Side-chain replacements in an antibody Fv designed against a cyanobacterial nuclease domain

The target is a Phage-Barnase-EndoU-ColicinE5/D-RelE like nuclease 2 domain-containing protein from Cyanophyceae.

Target sequence: MTDTVNSLNGIPIRLPDERWQHIIQRHADIADRKDLVLGAIAAPERLLAGNEGALMAIQTLEIGKWLVVIYKETQQDGFVVTAFSTRKANSLNRRQQLWL

Starting Fv, numbered sequentially along each chain: VH: EVQLVESGGGLVQPGGSLRLSCAASGFSVSNSYIHWVRQAPGKGLEWVASIFPARSSTSYADSVKGRFTISADTSKNTAYLQMNSLRAEDTAVYYCARLQIIVSPSYVKLYLYWGQGTLVTVSS VL: DIQMTQSPSSLSASVGDRVTITCRASQSIGRKLAWYQQKPGKAPKLLIYSVDSLESGVPSRFSGSRSGTDFTLTISSLQPEDFATYYCQQSYNNRLTFGQGTKVEIK

This is the structural model for those sequences.
Amino acid sequence: MTDTVNSLNGIPIRLPDERWQHIIQRHADIADRKDLVLGAIAAPERLLAGNEGALMAIQTLEIGKWLVVIYKETQQDGFVVTAFSTRKANSLNRRQQLWL
Amino acid sequence: EVQLVESGGGLVQPGGSLRLSCAASGFSVSNSYIHWVRQAPGKGLEWVASIFPARSSTSYADSVKGRFTISADTSKNTAYLQMNSLRAEDTAVYYCARLQIIVSPSYVKLYLYWGQGTLVTVSS
Amino acid sequence: DIQMTQSPSSLSASVGDRVTITCRASQSIGRKLAWYQQKPGKAPKLLIYSVDSLESGVPSRFSGSRSGTDFTLTISSLQPEDFATYYCQQSYNNRLTFGQGTKVEIK
């Protein structure tokens, strides 16, 4: 099974169940937050440049803690690379801000 | 194919109200920036209001704040502009526009897709 | 809000002339600037996005450039169909602002 959400520019971004299982094995604290991961891609608070052409959608989880969703897109489709939570604002703020 | 179709323009007296509609197709209004931009006869383009429905985010130009309300009905894929307490200086063609956002670390494409416009005339 | 100061407000030129229109942003907007052409009775049409990238179907006589917060639209050899009003627009944030417009009249 594969969840899909449209990005800001209307591109379908896929999150296959196999990918999600890999993500939550490494990041158990977001295992019940799949809807927030998909929602961040669709309506990010901030969009930052990731490595190797990836995009980083940022969403607040709680005061001082952010959800980071890393995904790639082409003109026709895209996919989630990974997601995690962080309290390291400085690491995020050093990245190029692409939107907002 | 992306389309925006405005409707609801017409003649209205000063102090009156009017509701404009922007029917969208080819994309989801829910996670898009939808703008209203107006152009008075013989004048330039003036941004009026914006909405991003999925974040319940709205913003307004100072000239309309408190009088105009932008909203969306995502089930109908339609944005609206409720215009109250209309004045003669609100007379304009009102365009609905979508901000296209295509961004990557090496590429930024940001521009407006425009509807055809709808004329609002505020006159006694 | 980010002010876009566009000049000139109007100009007259002959077919074949080189035409230059400028916009200045009141703060840094990076490359988040677009140019639109508007003919009477029509909605604006995208010409250039990201300072210097031509939209599909736009003739190569149109070009754009940036120096800091100063942005330039150039028409290298004016054609009769280029009679129109031109606008710059910043998309640095969601409170869009436009230049005042430049009306190009062909003599």
């Amino acid at each position: 099974m594969t969840d899909t959400v449209n990005s800001l520019n209307g591109i379908p971004i896929r999150l296959p169940d196999e990918r999600w299982q890999h993500i939550i094995q490494r990041h158990a604290d977001i295992a019940d937050r799949k809807d927030l991961v998909l929602g961040a891609i669709a309506a990010p608070e901030r969009l930052l440049a990731g490595n190797e052409g990836a995009l980083m959608a940022i969403q607040t989880l709680e005061i001082g803690k952010w959800l980071v969703v890393i995904y790639k897109e082409t003109q026709q489709d895209g996919f989630v690379v990974t997601a995690f939570s962080t309290r390291k604002a400085n690491s995020l703020n050093r990245r190029q801000q692409l939107w907002l | 194919e992306v389309q925006l179709v405005e409707s609801g323009g017409g003649l209205v007296q000063p102090g009156g109200s009017l509701r404009l509609s922007c029917a969208a197709s080819g994309f989801s209004v829910s996670n898009s920036y939808i703008h209203w931009v107006r152009q008075a006869p013989g004048k330039g383009l003036e941004w009026v209001a914006s909405i991003f429905p999925a974040r319940s985010s709205t913003s307004y130009a100072d000239s309309v704040k408190g009088r105009f309300t932008i909203s969306a009905d995502t089930s109908k894929n339609t944005a609206y502009l409720q215009m109250n307490s209309l004045r003669a200086e609100d007379t304009a063609v009102y365009y609905c526009a979508r901000l296209q956002i295509i961004v990557s670390p090496s590429y930024v494409k940001l521009y407006l897709y425009w509807g055809q416009g709808t004329l609002v005339t505020v006159s006694s | 809000d980010i002010q876009m100061t566009q000049s000139p407000s109007s100009l007259s030129a002959s077919v074949g002339d080189r035409v230059t229109i400028t916009c200045r942003a009141s703060q840094s907007i990076g490359r988040k600037l677009a140019w639109y052409q508007q003919k009477p009775g029509k909605a604006p049409k995208l010409l250039i996005y990201s300072v210097d990238s031509l939209e599909s179907g736009v003739p190569s006589r149109f070009s754009g450039s940036r120096s800091g917060t100063d942005f330039t639209l150039t028409i290298s050899s004016l054609q009769p169909e280029d009679f129109a009003t031109y606008y710059c627009q910043q998309s640095y944030n969601n409170r869009l602002t436009f230049g005042q417009g430049t009306k190009v009249e062909i003599k």

All structures and binding effects described here are computed, and however reasonable they seem, none has been measured.

The first trial replaces VH Arg55 with Lys and VH Pro105 with Arg, and is predicted to be very harmful. In the starting design, Arg55 lies against target Ala43 and hydrogen bonds to the Pro44 backbone, while Pro105 rests on target Ala49, Gly53 and Leu98. The variant cannot be placed reliably, so any crowding by the long, charged arginine remains conjecture.

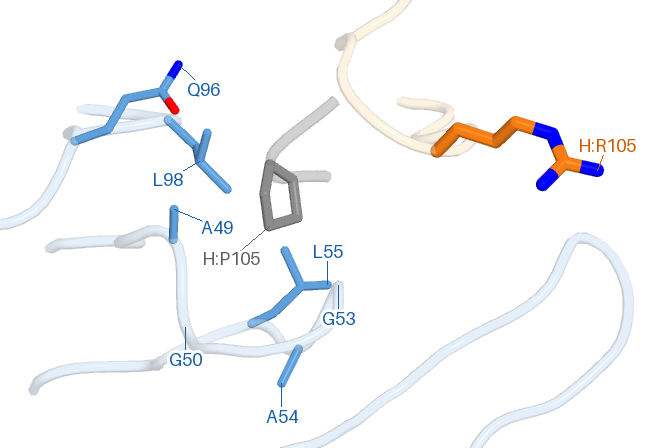
VH Pro105 to Arg is overlaid on the earlier pose near target Ala49, Gly53 and Leu98, with the old side chain gray, the new one orange and the target blue. Each close-up shows one of several predicted models, with close polar atoms joined by dashes; only those that persist from model to model count as bonds in the text.

With VH Phe52 to Tyr and VH Lys109 to Ala, predicted affinity rises sharply, and this variant becomes the running best. The Fv shifts, and the ring at 52 moves from target Leu8 and Ala43 to Leu100. Lys109 had no stable contact, whereas Ala109 touches target Trp99, perhaps because a methyl group suits the indole better than a long, charged chain. VH Asn31 also gains a hydrogen bond to the target's Ala42 backbone.

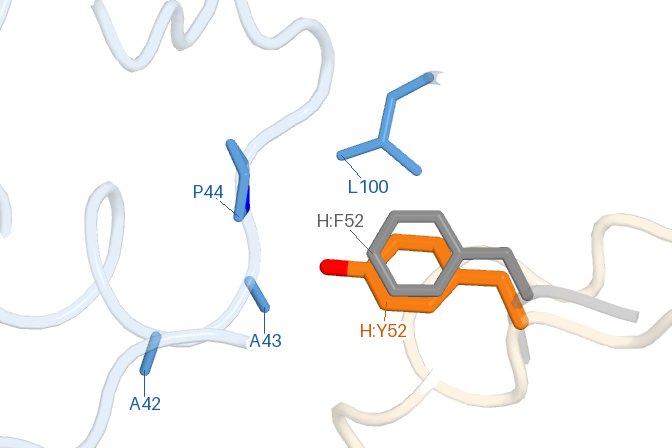
VH Phe52 to Tyr is shown in the new pose with target Ala42, Ala43, Pro44 and Leu100.

Replacing VH Leu99 with Gln and VH Tyr107 with Leu ranks far worse. Leu99 covered target Trp99, and Tyr107 combined packing on target Ala49, Gly53 and Leu98 with hydrogen bonds to the Gly50 and Ala54 backbone. Neither successor holds a contact in the shifted pose, so CDR-H3 gives up both nonpolar and polar support.

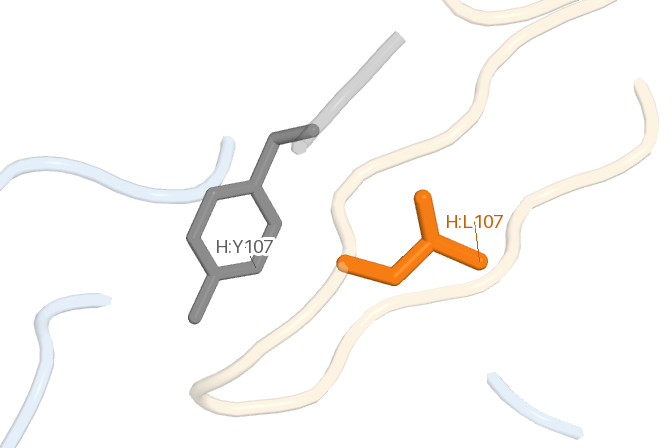
VH Tyr107 to Leu is shown in the new pose, with no target residue near enough to draw.

In CDR-L3, VL Asn94 to Gly with VL Arg95 to Thr is disfavored by the calculation. Asn94 lay against target Trp99 and bonded to its backbone, while glycine offers only a main-chain hydrogen bond to target Gln97. Position 95 merely grazes Trp99 either way. VH Ala109 also leaves Trp99, so poorer coverage of this tryptophan may explain the decline.

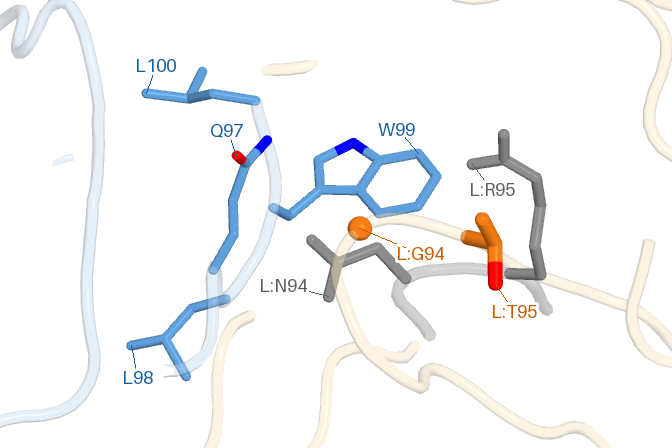
VL Asn94 to Gly and Arg95 to Thr are shown beside target Gln97 to Leu100.

The next trial, VH Asn31 to Phe with VL Glu55 to Asp, is predicted to weaken binding greatly. Phenylalanine lies against target Ala42 but cannot reproduce the asparagine's hydrogen bonds to the Asn6 and Ala42 backbone. The shorter VL acid loses a marginal contact with target Gln75, and the pose shifts, taking VH Tyr33 and Tyr52 off target Leu100.

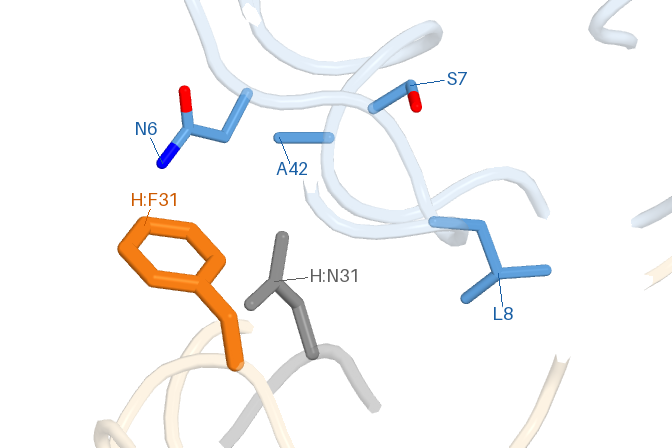
VH Asn31 to Phe is shown with target Asn6, Ser7, Leu8 and Ala42.

VH Ser106 to Asn together with VH Tyr107 to Leu is predicted to be helpful, and both are carried forward. Asn106 only brushes target Gln96, where serine made no lasting contact. Leu107 gives up the tyrosine's hydrogen bonds but settles against target Leu48, Ala49, Gln96, Gln97 and Leu98, with a backbone hydrogen bond to Gln96. The same leucine found no partner alongside VH Gln99, so its fit appears to depend on the rest of the loop.

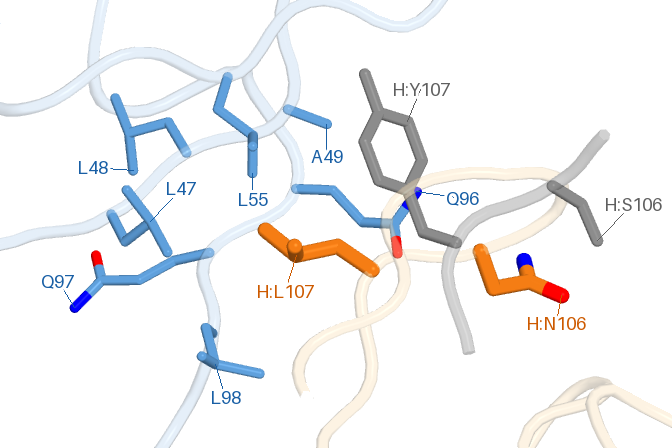
VH Ser106 to Asn and Tyr107 to Leu are shown among target Leu48, Ala49, Gln96, Gln97 and Leu98.

Predicted affinity falls steeply with VH Arg55 to Gln and VH Leu107 to Tyr. Glutamine keeps the hydrogen bond to the target's Ala43 backbone but lacks the arginine's reach to Glu45 and Gln59. The pose changes, and the restored tyrosine recovers none of the leucine's contacts.

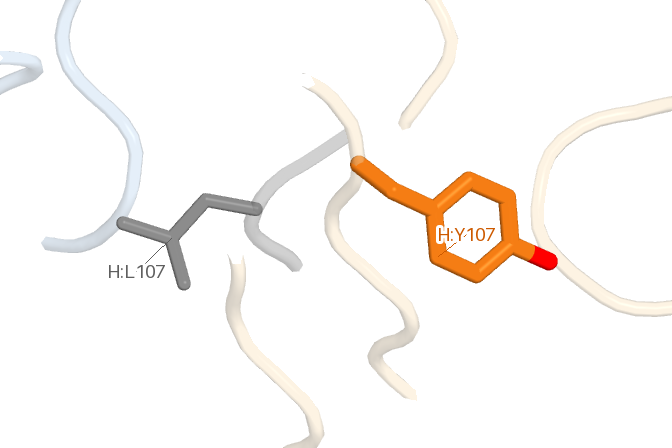
VH Leu107 to Tyr is shown in the new pose, without any target residue in drawing range.

The calculation strongly disfavors VH Val103 to Trp combined with VL Lys32 to Ser. Val103 fitted against target Ala49, Gly53 and Leu55, and Lys32 hydrogen bonded to target Gln96. Tryptophan may be too bulky and serine too short, but no dependable pose emerges to test either idea.

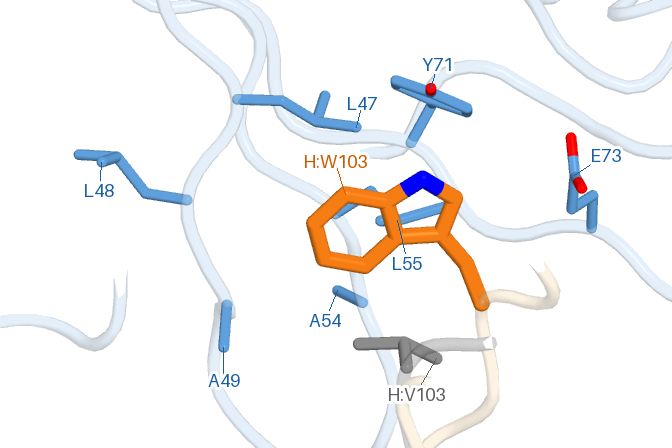
VH Val103 to Trp is overlaid on the earlier pose near target Leu47, Ala49, Ala54 and Leu55.

VL Lys32 to Arg and VL Asn94 to Ser together rank far worse. In the running best, these positions bond to target Gln96 and touch target Leu100, respectively. Although arginine preserves the charge, the variant's placement is uncertain, and contacts cannot explain the result.

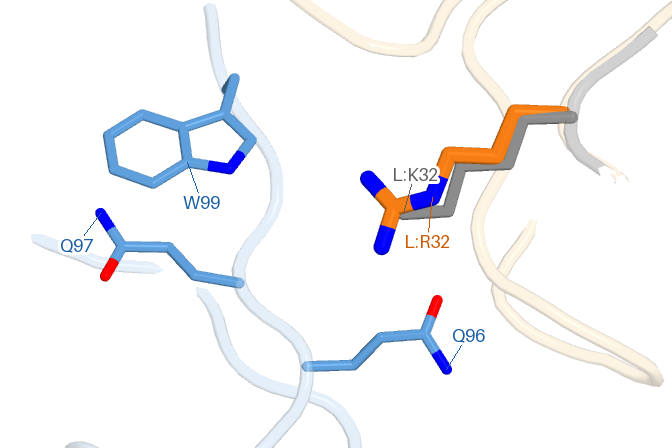
VL Lys32 to Arg is overlaid on the earlier pose beside target Gln96, Gln97 and Trp99.

A triple replacement in VH, Tyr33 to Arg, Gln100 to Thr and Leu107 to Thr, is predicted to be very harmful. Arg33 trades target Leu8 for Trp99, keeps Leu100 and bonds to its backbone. However, the small threonines hold neither Gln100's contact with target Asn9 nor Leu107's broad packing. As the Fv shifts, hydrogen bonds to the target backbone at Asn6, Ser7 and Asn9 also disappear.

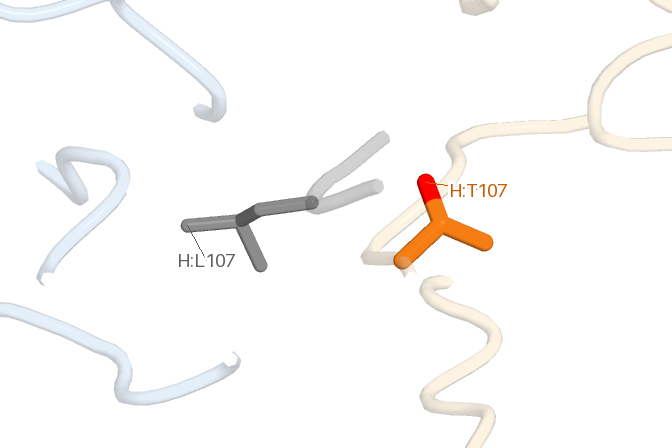
VH Leu107 to Thr is shown in the new pose, with no target residue close enough to include.

Combining VH Tyr33 to Arg, Val103 to Pro and Leu107 to Tyr is predicted to strengthen binding, giving a new running best. Arg33 retains the contacts with target Leu8 and Leu100 and adds a hydrogen bond to the Trp99 backbone. Pro103 touches only target Gly53, ceding Ala49 and Leu55. Tyr107 now covers these residues along with Ala54, Leu98 and Trp99, and bonds to the backbone of Gly50, Gly53 and Ala54. Proline may make room for the ring or shape the loop around it, though no variant isolates this effect.

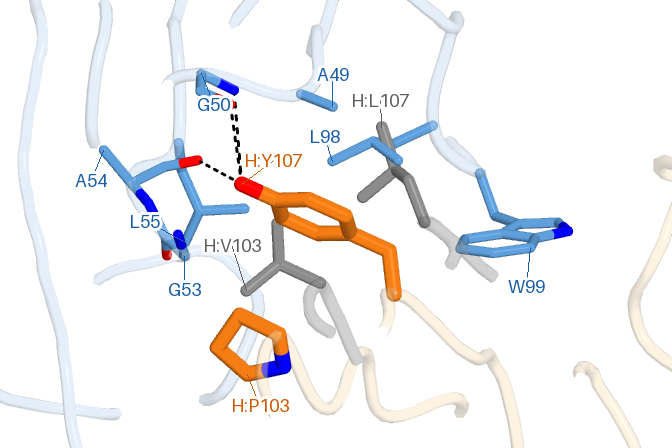
VH Val103 to Pro and Leu107 to Tyr are shown with target Ala49, Gly53, Leu55, Leu98 and Trp99.

With VH Asn31 to Ser, Gln100 to Asn and Ala109 to Lys, the design ranks far worse. The shorter serine loses the hydrogen bonds to the target backbone at Asn6, Ser7 and Ala42, and Asn100 scarcely reaches target Asn9. Lys109 abandons target Trp99 and only skims Leu98. The pose moves, and VH Arg33 loses its bond to Trp99.

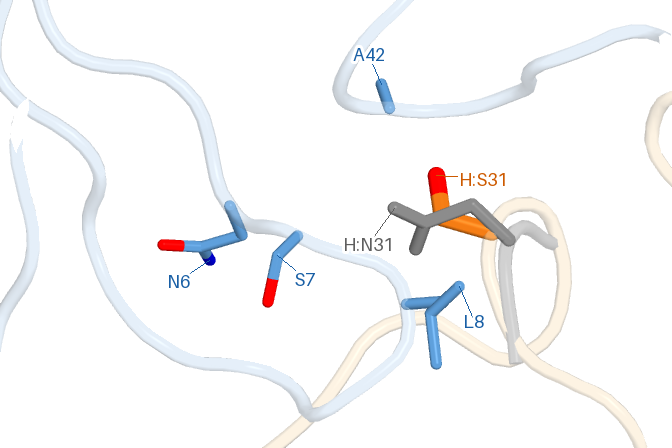
VH Asn31 to Ser is shown beside target Asn6, Ser7, Leu8 and Ala42.

Replacing VH Tyr52 with Met, Gln100 with Ser and Val108 with Ile is strongly disfavored by the calculation. Tyr52 sat against target Leu8, Ala43 and Leu100 and bonded to the Pro44 backbone, Gln100 met target Asn9, and Val108 hardly touched target Trp99. The variant has no trustworthy pose, leaving the cause unresolved.

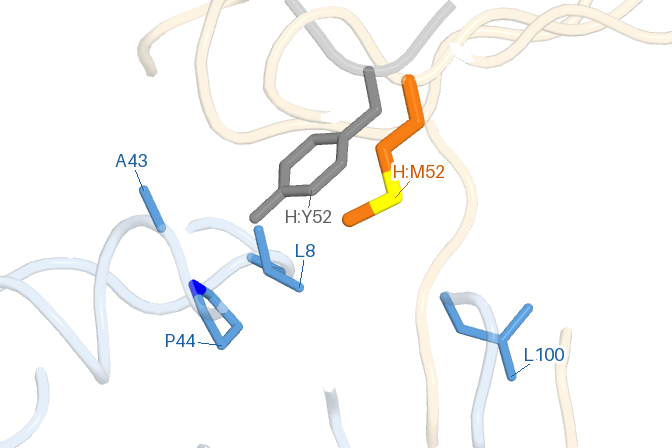
VH Tyr52 to Met is shown with target Leu8, Ala43, Pro44 and Leu100.

Predicted affinity falls with VH Arg33 to Met, VH Tyr52 to Met and VL Asn94 to Tyr. Both methionines preserve the nonpolar contacts, and Met33 and Tyr94 add packing on target Trp99. Yet the hydrogen bonds to the target's Trp99 and Pro44 backbone are gone, suggesting that extra hydrophobic contact does not compensate for them.

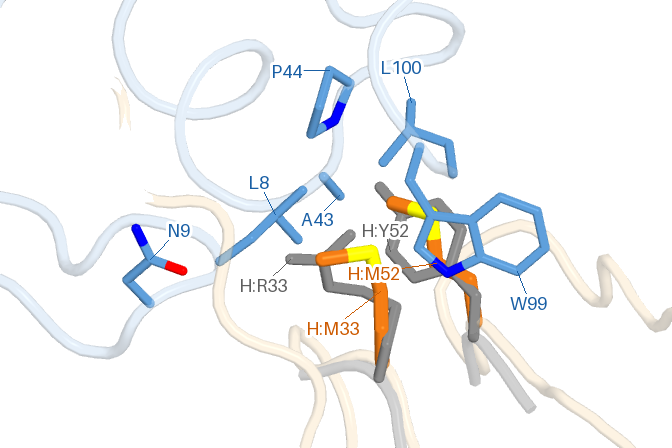
VH Arg33 to Met and Tyr52 to Met are shown with target Leu8, Ala43, Pro44, Trp99 and Leu100.

VH Tyr107 to Asn, VH Ala109 to Arg and VL Asn94 to Arg are together predicted to weaken binding greatly. Asn107 keeps only target Leu98 from the tyrosine's wide footprint and none of its hydrogen bonds. The arginines move off target Trp99, Arg109 to Leu98 and Arg94 to Leu100, and VH Asn31 loses its bonds to target Asn6 and Ser7.

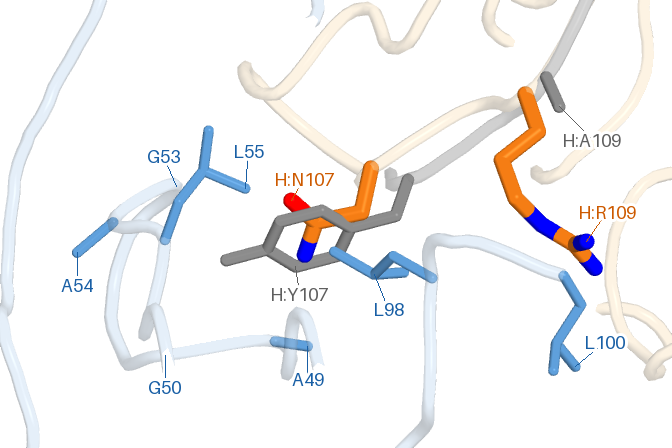
VH Tyr107 to Asn and Ala109 to Arg are shown near target Ala49, Gly53, Leu55, Leu98 and Leu100.

The best design overall ranks far better than the start, and its interface is predicted with confidence. It carries VH Arg33, Tyr52, Pro103, Asn106 and Ala109, with Tyr107 restored and VL unchanged.

Final Fv: VH: EVQLVESGGGLVQPGGSLRLSCAASGFSVSNSRIHWVRQAPGKGLEWVASIYPARSSTSYADSVKGRFTISADTSKNTAYLQMNSLRAEDTAVYYCARLQIIPSPNYVALYLYWGQGTLVTVSS VL: DIQMTQSPSSLSASVGDRVTITCRASQSIGRKLAWYQQKPGKAPKLLIYSVDSLESGVPSRFSGSRSGTDFTLTISSLQPEDFATYYCQQSYNNRLTFGQGTKVEIK

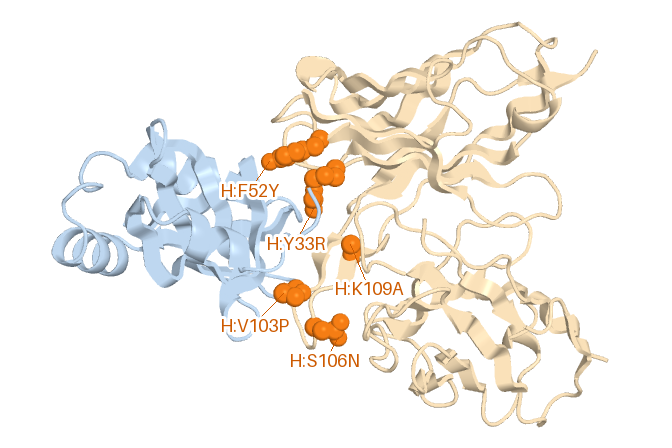
The final complex shows the target in pale blue, the Fv in pale orange and side chains differing from the start as orange spheres.

The predictions favor side chains that pack on this target while hydrogen bonding to its backbone, although the replacements were always tested in combination. VH Asn31 serves target Asn6, Ser7 and Ala42, while VH Arg33 and Tyr52 cover Leu8 and Leu100 and bond to Trp99 and Pro44, respectively. VH Arg55 reaches target Ala43 and Gln59, and VH Arg98, Gln100 and Ile101 hold Asn9. VH 107 needs a large, mostly nonpolar residue suited to its loop, best of all tyrosine accompanied by Pro103. Target Trp99 is enclosed by VH Ile101, Tyr107 and the small Ala109, together with VL Lys32, Ser91 and Asn93. The calculations argue against shortening the polar side chains at VH 31, 55 and 100, exchanging hydrogen bonds for packing alone at VH 31 and 52, and placing small polar residues at VH 107 or long cationic ones at VH 109.